# Designing a minibinder against flagellar FliJ

The target is the flagellar protein FliJ from Alphaproteobacteria.

Target sequence: MTARPARRKRIIRVRSVEHQLAEANLARANGELANLVELARRLETLRSDLAMAKGAVAGRALNTIGELAMRLDLAQENLAAPLCNASARRDQMGALAQRAMAKEESAVRLYEKSRKSAEAEQERRNDANRPHRPRVGMRLRLIEGGAA

Starting binder sequence: DDEEGEDEDDEDDEDEEDEEEEEEQEKLARIAKSIRDVLKQIRKIKDPEAKKMFFSIIIVVAKELAELMRDAGNPKGARNLMKVFEKVKKELIR

In silico complex, binder last:
Amino acid sequence: MTARPARRKRIIRVRSVEHQLAEANLARANGELANLVELARRLETLRSDLAMAKGAVAGRALNTIGELAMRLDLAQENLAAPLCNASARRDQMGALAQRAMAKEESAVRLYEKSRKSAEAEQERRNDANRPHRPRVGMRLRLIEGGAA
Amino acid sequence: DDEEGEDEDDEDDEDEEDEEEEEEQEKLARIAKSIRDVLKQIRKIKDPEAKKMFFSIIIVVAKELAELMRDAGNPKGARNLMKVFEKVKKELIR
């Protein structure tokens, strides 16, 4: 019984490491998603710049700009699956991180309960070591009752 | 001296050509910047097959723009653009 708070404290440390690893995985998944979102934004900007340039170019350049715009449309279409996959992974890592956090919180609550129980037991032992009324006084009362 | 009005017409034509050339140079430079920004972002893709796919699409755009920039009188901009794409290409070959 004296080892229960110590064991529960070790469990907290394990849960804390698991939570930190899950948070690192979530941060990595967020970074991957953010990179793809930024690529999508930059492709949109490039597509817009090509469209604006069509009014400023002439002759052979116009056909080239048109072909380049078509290639960018293909790139933007090809982003749909990577974006979907990265978003799903971010959601999965988020769920895992939330579960790891909940397990750590539960371990903390169990440790707090175990610690409080150990402290209450120590207080009972401390009170048991305090002086109490001598049995002599109670014996005198018992002697009187025995005479009764 | 009403023919001096034709000199004004020449000035107007020259001013319009200068504005058109400056606008073309600005548009091409903006596209080159956007391509460089896209290439830098493609470098961050971790999936090597996706990285190759996006680079393959953008490399064609970059090469054609470099030719347009040279034709428009900006060979320095074309060289700078090609330096960036060659750097990304070397990373992909490995």

Every structure and every statement about binding here comes from computation, not from experiment.

## Round 1

Q: The starting design is the first template. Its I31 rests against target D49 and L50, and its V38 against target R42, L43 and L46. Is I31L/V38A bad news for binding?

A: Yes, the prediction is very bad news. The variant cannot be placed reliably on the target, so its contacts are unknown. Alanine may leave a gap beside the target's leucines, though I31L could share the blame.

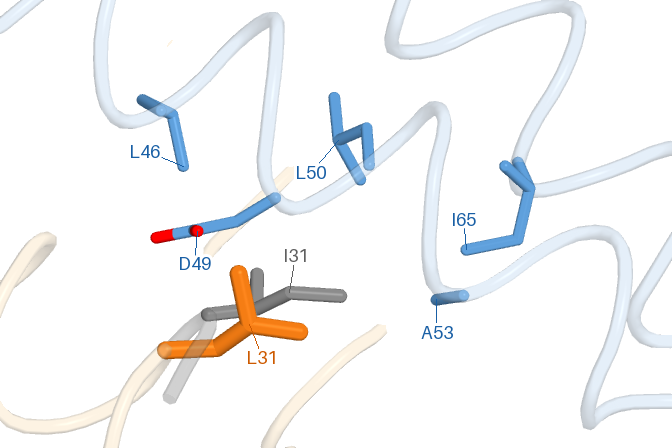
I31L, overlaid on the template's pose, near target L46, D49, L50, A53 and I65, with the old side chain gray, the new one orange and target residues blue. Dashes in these pictures mark polar contacts in a single prediction; some don't hold up in repeat predictions, and the text doesn't count them.

## Round 2

Q: In the binder's second helix, F54 contacts target L39, A75, N78 and L79, while D71 grazes target R60. Which binds more strongly, F54L/D71E or the template?

A: The template, by a wide predicted margin. Binder L54 keeps only target L39 and L79. Binder E71 forms a salt bridge with target R60, and binder I45 gains contact with target N35 and L39. Losing touch with target A75 and N78 may outweigh these gains.

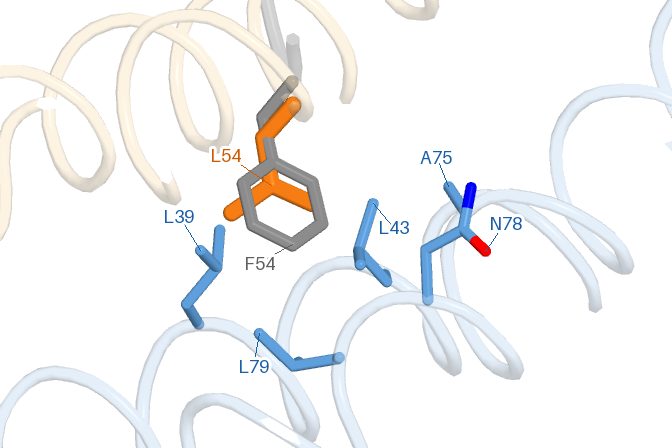
F54L with target L39, L43, A75, N78 and L79.

## Round 3

Q: Binder I31 lies against target D49 and L50, and I45, in the loop between the helices, only brushes target L39. Does I31M/I45M reduce the binder's hold?

A: Yes, the predicted hold is greatly reduced, and no dependable pose emerges. Long, flexible methionines may fit less snugly than compact isoleucines, but the two mutations cannot be separated.

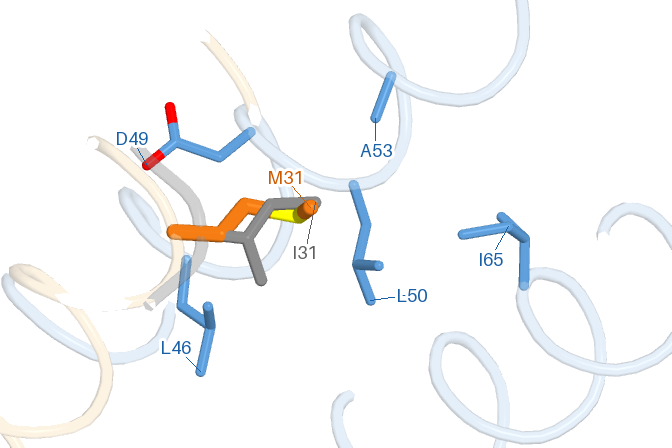
I31M with target L46, D49, L50, A53 and I65.

## Round 4

Q: In the binder's first helix, S34 touches target L46 and hydrogen-bonds to target D49. Binder D37 has a backbone hydrogen bond with target R42. Binder Q41 bonds to the target's N35 backbone and lies against its E38, L39 and R42. Is S34N/D37E/Q41M bad news?

A: Yes, predicted binding falls steeply. The model settles on no trustworthy arrangement. Altering several hydrogen-bonding residues along one face may be too much at once.

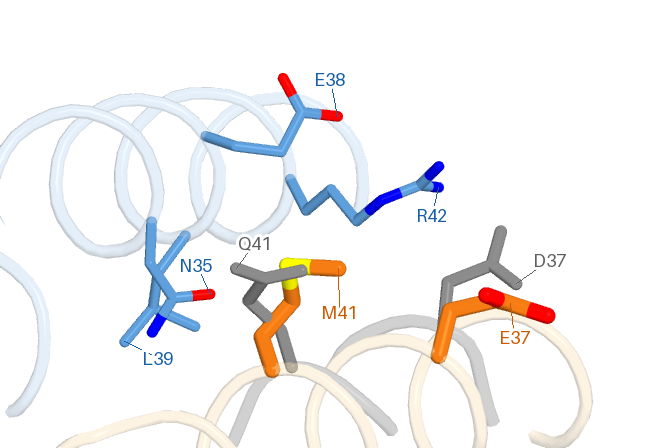
Q41M and D37E with target N35, E38, L39 and R42.

## Round 5

Q: Binder Q41 spans target N35 to R42, binder F54 sits among target L39, A75, N78 and L79, and binder L68 meets target A61 and T64. How does Q41E/F54R/L68Y rank against the template?

A: The template is predicted to bind far more strongly. The variant's position on the target is uncertain. A charged arginine among leucines is a plausible cause, although the new glutamate and bulky tyrosine could also contribute.

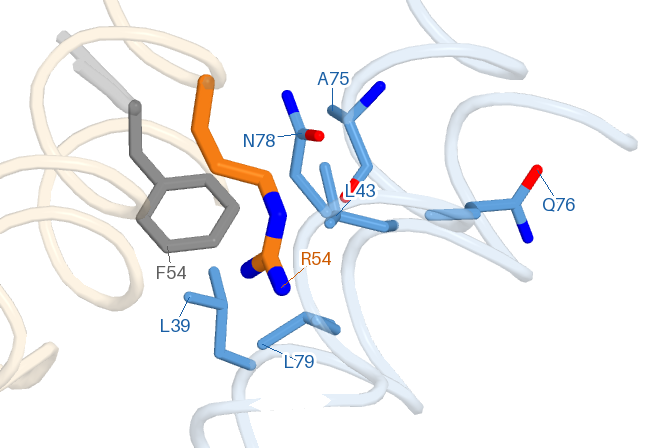
F54R, overlaid on the template's pose, with target L39, L43, A75, Q76, N78 and L79.

## Round 6

Q: Binder M53 leans on target N78, and binder D71 just reaches target R60. Does M53A/D71E loosen the hold?

A: Yes, the computed hold is weaker. Binder A53 has no lasting contact with the target, presumably because it is too short. Binder E71 again pairs with target R60, and again the salt bridge comes without an overall gain.

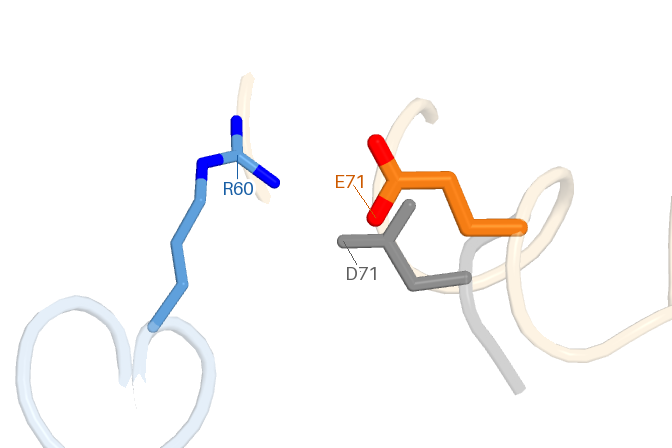
D71E with target R60.

## Round 7

Q: Binder S34 sits by target L46 and hydrogen-bonds to target D49, while binder M53 touches target N78. Is S34N/M53L bad news for binding?

A: Yes, a large loss is predicted. Yet both new residues keep the old partners. Binder D37 trades its backbone hydrogen bond with target R42 for a salt bridge, and binder K44 gains a backbone hydrogen bond with target N35. These contacts do not explain the drop.

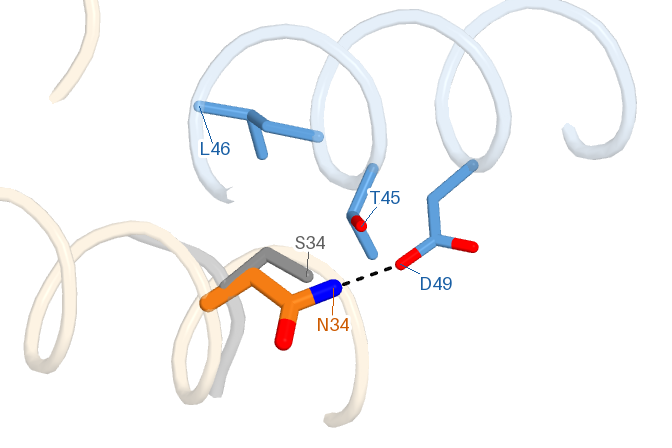
S34N with target T45, L46 and D49.

## Round 8

Q: Binder R30 rests on target D49, and binder I58 is only marginally in touch with target L43 and L72. Which is stronger, R30K/I58W or the template?

A: The template is expected to bind more strongly. Binder K30 forms a salt bridge with target D49, but W58 finds no stable partner. Binder E64 gains a salt bridge with target R71, while binder I57 leaves that arginine and binder Q41 loses its bond to target N35. The bulky tryptophan may be shifting the helices.

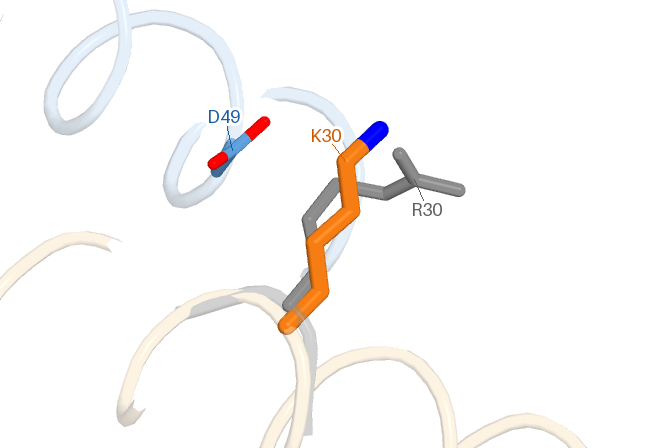
R30K with target D49.

## Round 9

Q: Binder R30 and I31 both contact target D49, and I31 also meets target L50. Does R30K/I31L weaken the hold?

A: Yes, the modelled hold is reduced. Binder K30 again makes the salt bridge, and L31 adds target A53 to the old contacts, so the cause is not evident. The loss is milder than in round 1, which hints that V38A did harm there.

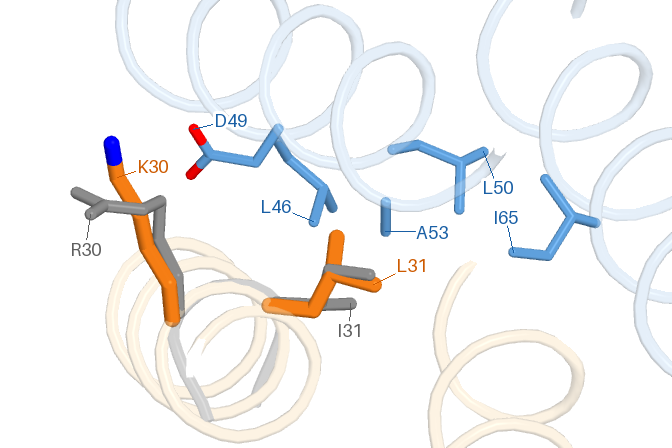
I31L and R30K with target L46, D49, L50, A53 and I65.

## Round 10

Q: Binder G5, early in the first helix, has no steady contact with the target, and binder V60 lies against target R71. Is G5L/V60E bad news?

A: No, the prediction is good news, and this variant becomes the template. Binder L5 remains clear of the target, and E60 still rests on target R71. The new salt bridge to that arginine comes from binder E64, while binder D37 loses its packing against target R42. Extra negative charge may suit target R71, and leucine favors a helix more than glycine does, so either mutation could help.

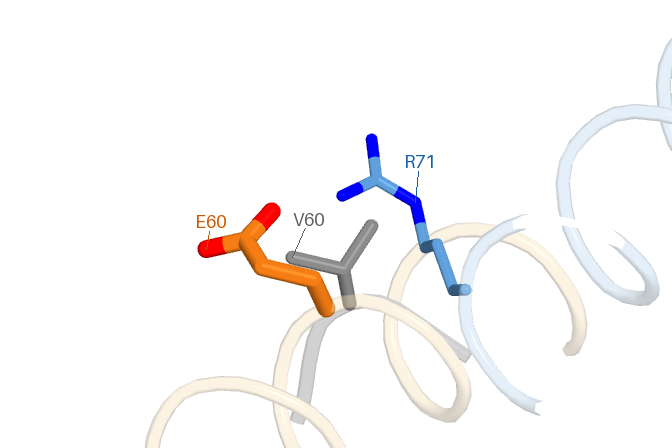
V60E with target R71.

## Round 11

Q: Binder E24 skims target A56 and V57, and binder F54 now contacts target L39, A75, N78, L79 and P82. How does E24A/F54Q rank against the template?

A: The template is far stronger in the prediction. Binder Q54 keeps target L39 and L79 and hydrogen-bonds to the target's A75 backbone, but gives up N78 and P82. Binder A24 only grazes target A56, which binder E23 no longer touches. Lost packing at either site could be responsible.

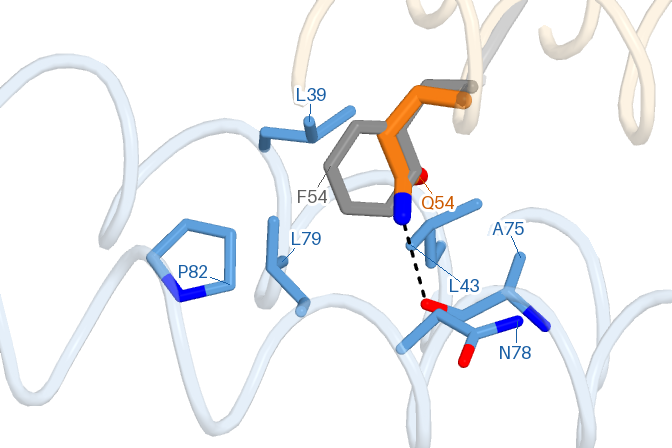
F54Q with target L39, L43, A75, N78, L79 and P82.

## Round 12

Q: Binder K27 contacts target M52 and A53, binder R30 meets target D49, and binder K46, in the loop, touches target E32. Does K27R/R30K/K46S reduce the hold?

A: Yes, the predicted hold slackens. Binder R27 extends to target A56, K30 makes a salt bridge with target D49, and S46 hydrogen-bonds to target E32. The added contacts leave the decline unexplained.

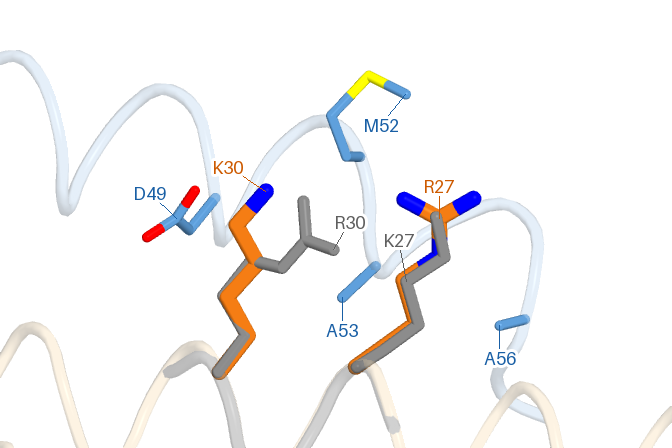
K27R and R30K with target D49, M52, A53 and A56.

## Round 13

Q: Binder I31 meets target D49 and L50, and binder F54 fills the patch around target L39, A75 and L79. Binder E64 touches target L68 and pairs with target R71, but lies near the like-charged target E67. Is I31V/F54Q/E64Q bad news?

A: No, predicted binding improves, and the variant is the new template. Binder V31 keeps the same partners. Binder Q54 packs against target L39, A75 and L79 and bonds to the A75 backbone. Binder Q64 hydrogen-bonds to both target E67 and R71, probably relieving the repulsion. Binder I45 also gains target N35 and L39, and binder A50 gains target P82.

F54Q was part of a large predicted loss in round 11, so the accompanying mutations matter, and the credit belongs to the set.

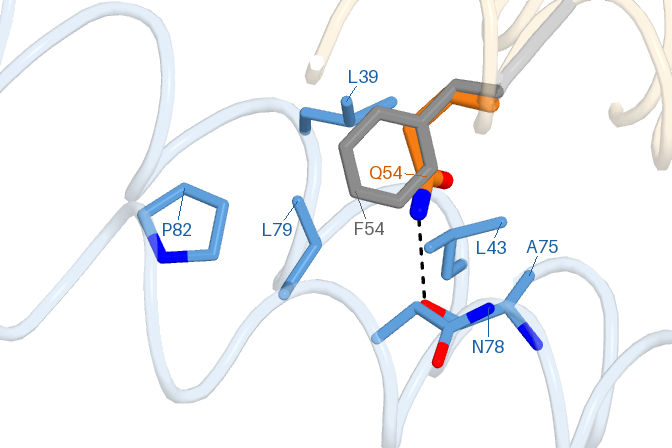
F54Q with target L39, L43, A75, N78, L79 and P82.

## Round 14

Q: Binder E6 is away from the interface, binder K27 now touches target A53 and A56, and binder R30 now has a salt bridge with target D49. Which binds better, E6A/K27R/R30K or the template?

A: The template, by a large computed margin. Binder A6 stays out of contact and R27 bonds to the target's M52 backbone, but K30 lacks the salt bridge. Binder Q41, K44 and I45 all lose interactions with target N35, suggesting that a change at one end of the interface can unsettle the other.

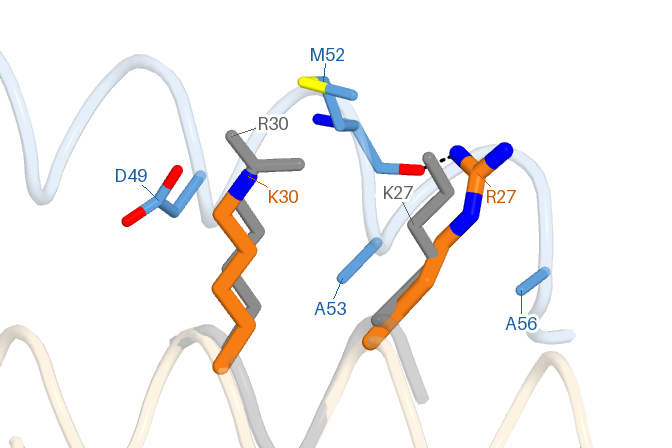
K27R and R30K with target D49, M52, A53 and A56.

## Round 15

Q: Binder D13, in the first helix, makes no lasting target contact, and binder K27 rests on target A53 and A56. Does D13P/K27R weaken the hold?

A: Yes, a weaker hold is predicted. Binder P13 stays off the target, and R27 again bonds to the target's M52 backbone. Binder K44 and I45 lose interactions with target N35, as in round 14, so the shared arginine may be shifting the binder. Proline could also disrupt the helix.

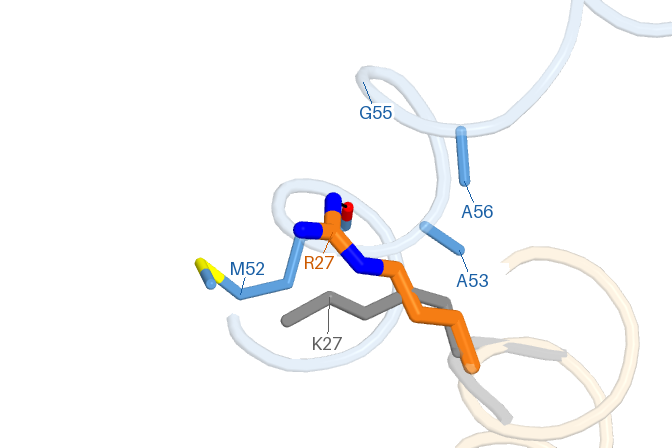
K27R with target M52, A53, G55 and A56.

## Round 16

Q: Binder Q41 bonds to the target's N35 backbone and touches its E38, L39 and R42, while binder I45 contacts target N35, L36 and L39. Is Q41A/I45V bad news?

A: No, the prediction is neither good nor bad, and the template stays. Binder A41 keeps only target L39, and V45 only target L36. Binder S34 gains a bond to the target's L46 backbone, while binder D37 loses its bond with target R42. The longer side chains appear dispensable here, so the loss of Q41 may not explain rounds 4 and 5.

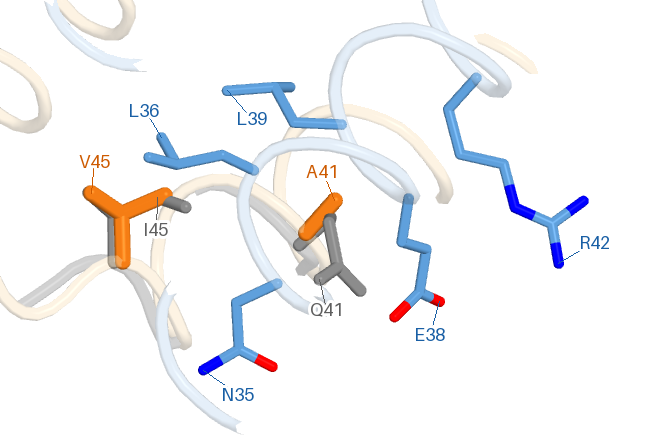
Q41A and I45V with target N35, L36, E38, L39 and R42.

## Round 17

Q: Binder I57 lies against target R71, L74 and A75, and binder L65 scarcely touches target L68. How does I57Y/L65N rank against the template?

A: They look equivalent in the prediction, so the template is kept. Binder Y57 leaves target R71 and hydrogen-bonds to target N78, while N65 remains peripheral. Binder Q64 loses its bonds to target E67 and R71, so gains and losses may cancel.

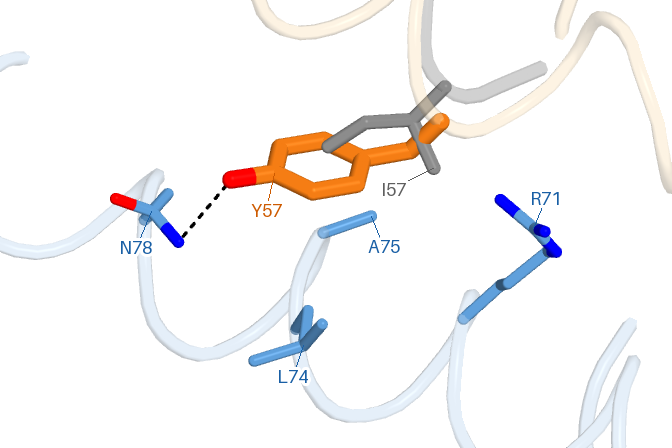
I57Y with target R71, L74, A75 and N78.

## Round 18

Q: Binder L28 only brushes target A53 and V57, and binder K46 touches target E32. Does L28Y/K46I reduce the hold?

A: No, the predicted hold is about the same, and the template stands. Binder Y28 packs against target A53 and V57, and I46 adds a backbone hydrogen bond with target E32. Binder K27 loses target A56 and binder L68 loses target I65, which may offset those gains.

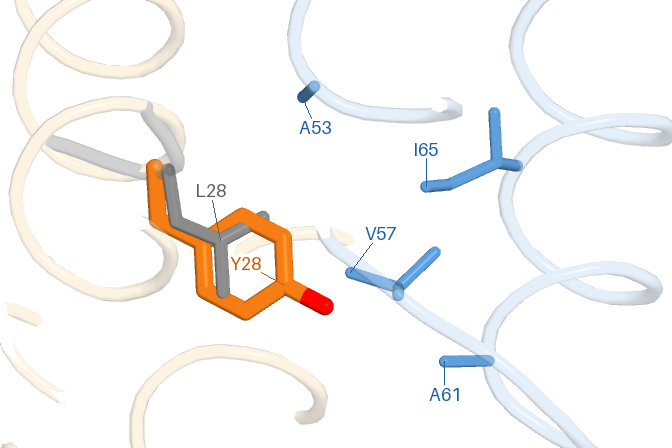
L28Y with target A53, V57, A61 and I65.

## What the target wants

The best design is the round 13 template, carrying G5L/I31V/F54Q/V60E/E64Q. It has a confidently modelled interface and is predicted to bind far better than the start.

Final binder sequence: DDEELEDEDDEDDEDEEDEEEEEEQEKLARVAKSIRDVLKQIRKIKDPEAKKMQFSIIIEVAKQLAELMRDAGNPKGARNLMKVFEKVKKELIR

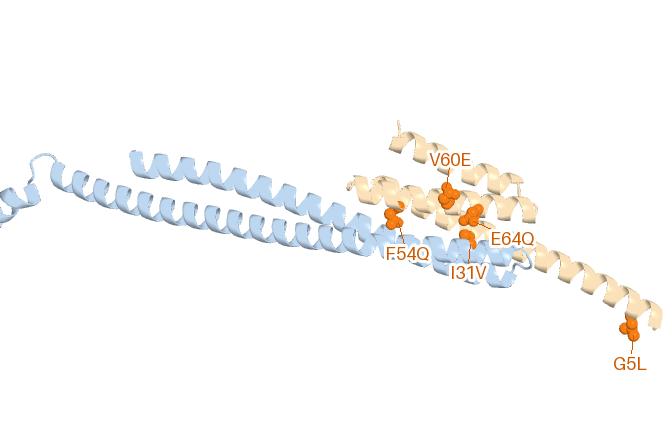
The whole final complex, with the target pale blue, the binder pale orange and side chains that differ from the start as orange spheres.

The predictions favor compact, branched hydrophobic residues along the binder's first helix: V31, I35, V38 and I42 cover target L50, L46, L43 and L39. Beside them, binder R30 and the small S34 meet target D49 with a salt bridge and a hydrogen bond.

On the second helix, binder M53, I57, V61 and L68 provide packing from target N78 back to A61. Binder position 54 needs to reach target L39, A75 and L79, with glutamine favored only alongside I31V/E64Q. Near target E67 and R71, the favored pairing is acidic binder E60 with neutral Q64, which can bond to both charges. Binder positions 28, 41, 45, 46, 57 and 65 tolerate the paired substitutions of rounds 16 to 18.

The predictions disfavor every variant containing binder K27R, R30K, S34N or D71E, leucine or methionine at 31, or a replacement for M53, although none of these is tested alone. Several add a salt bridge or hydrogen bond and still fare worse, so a new contact is worth keeping only when the whole interface is predicted to benefit.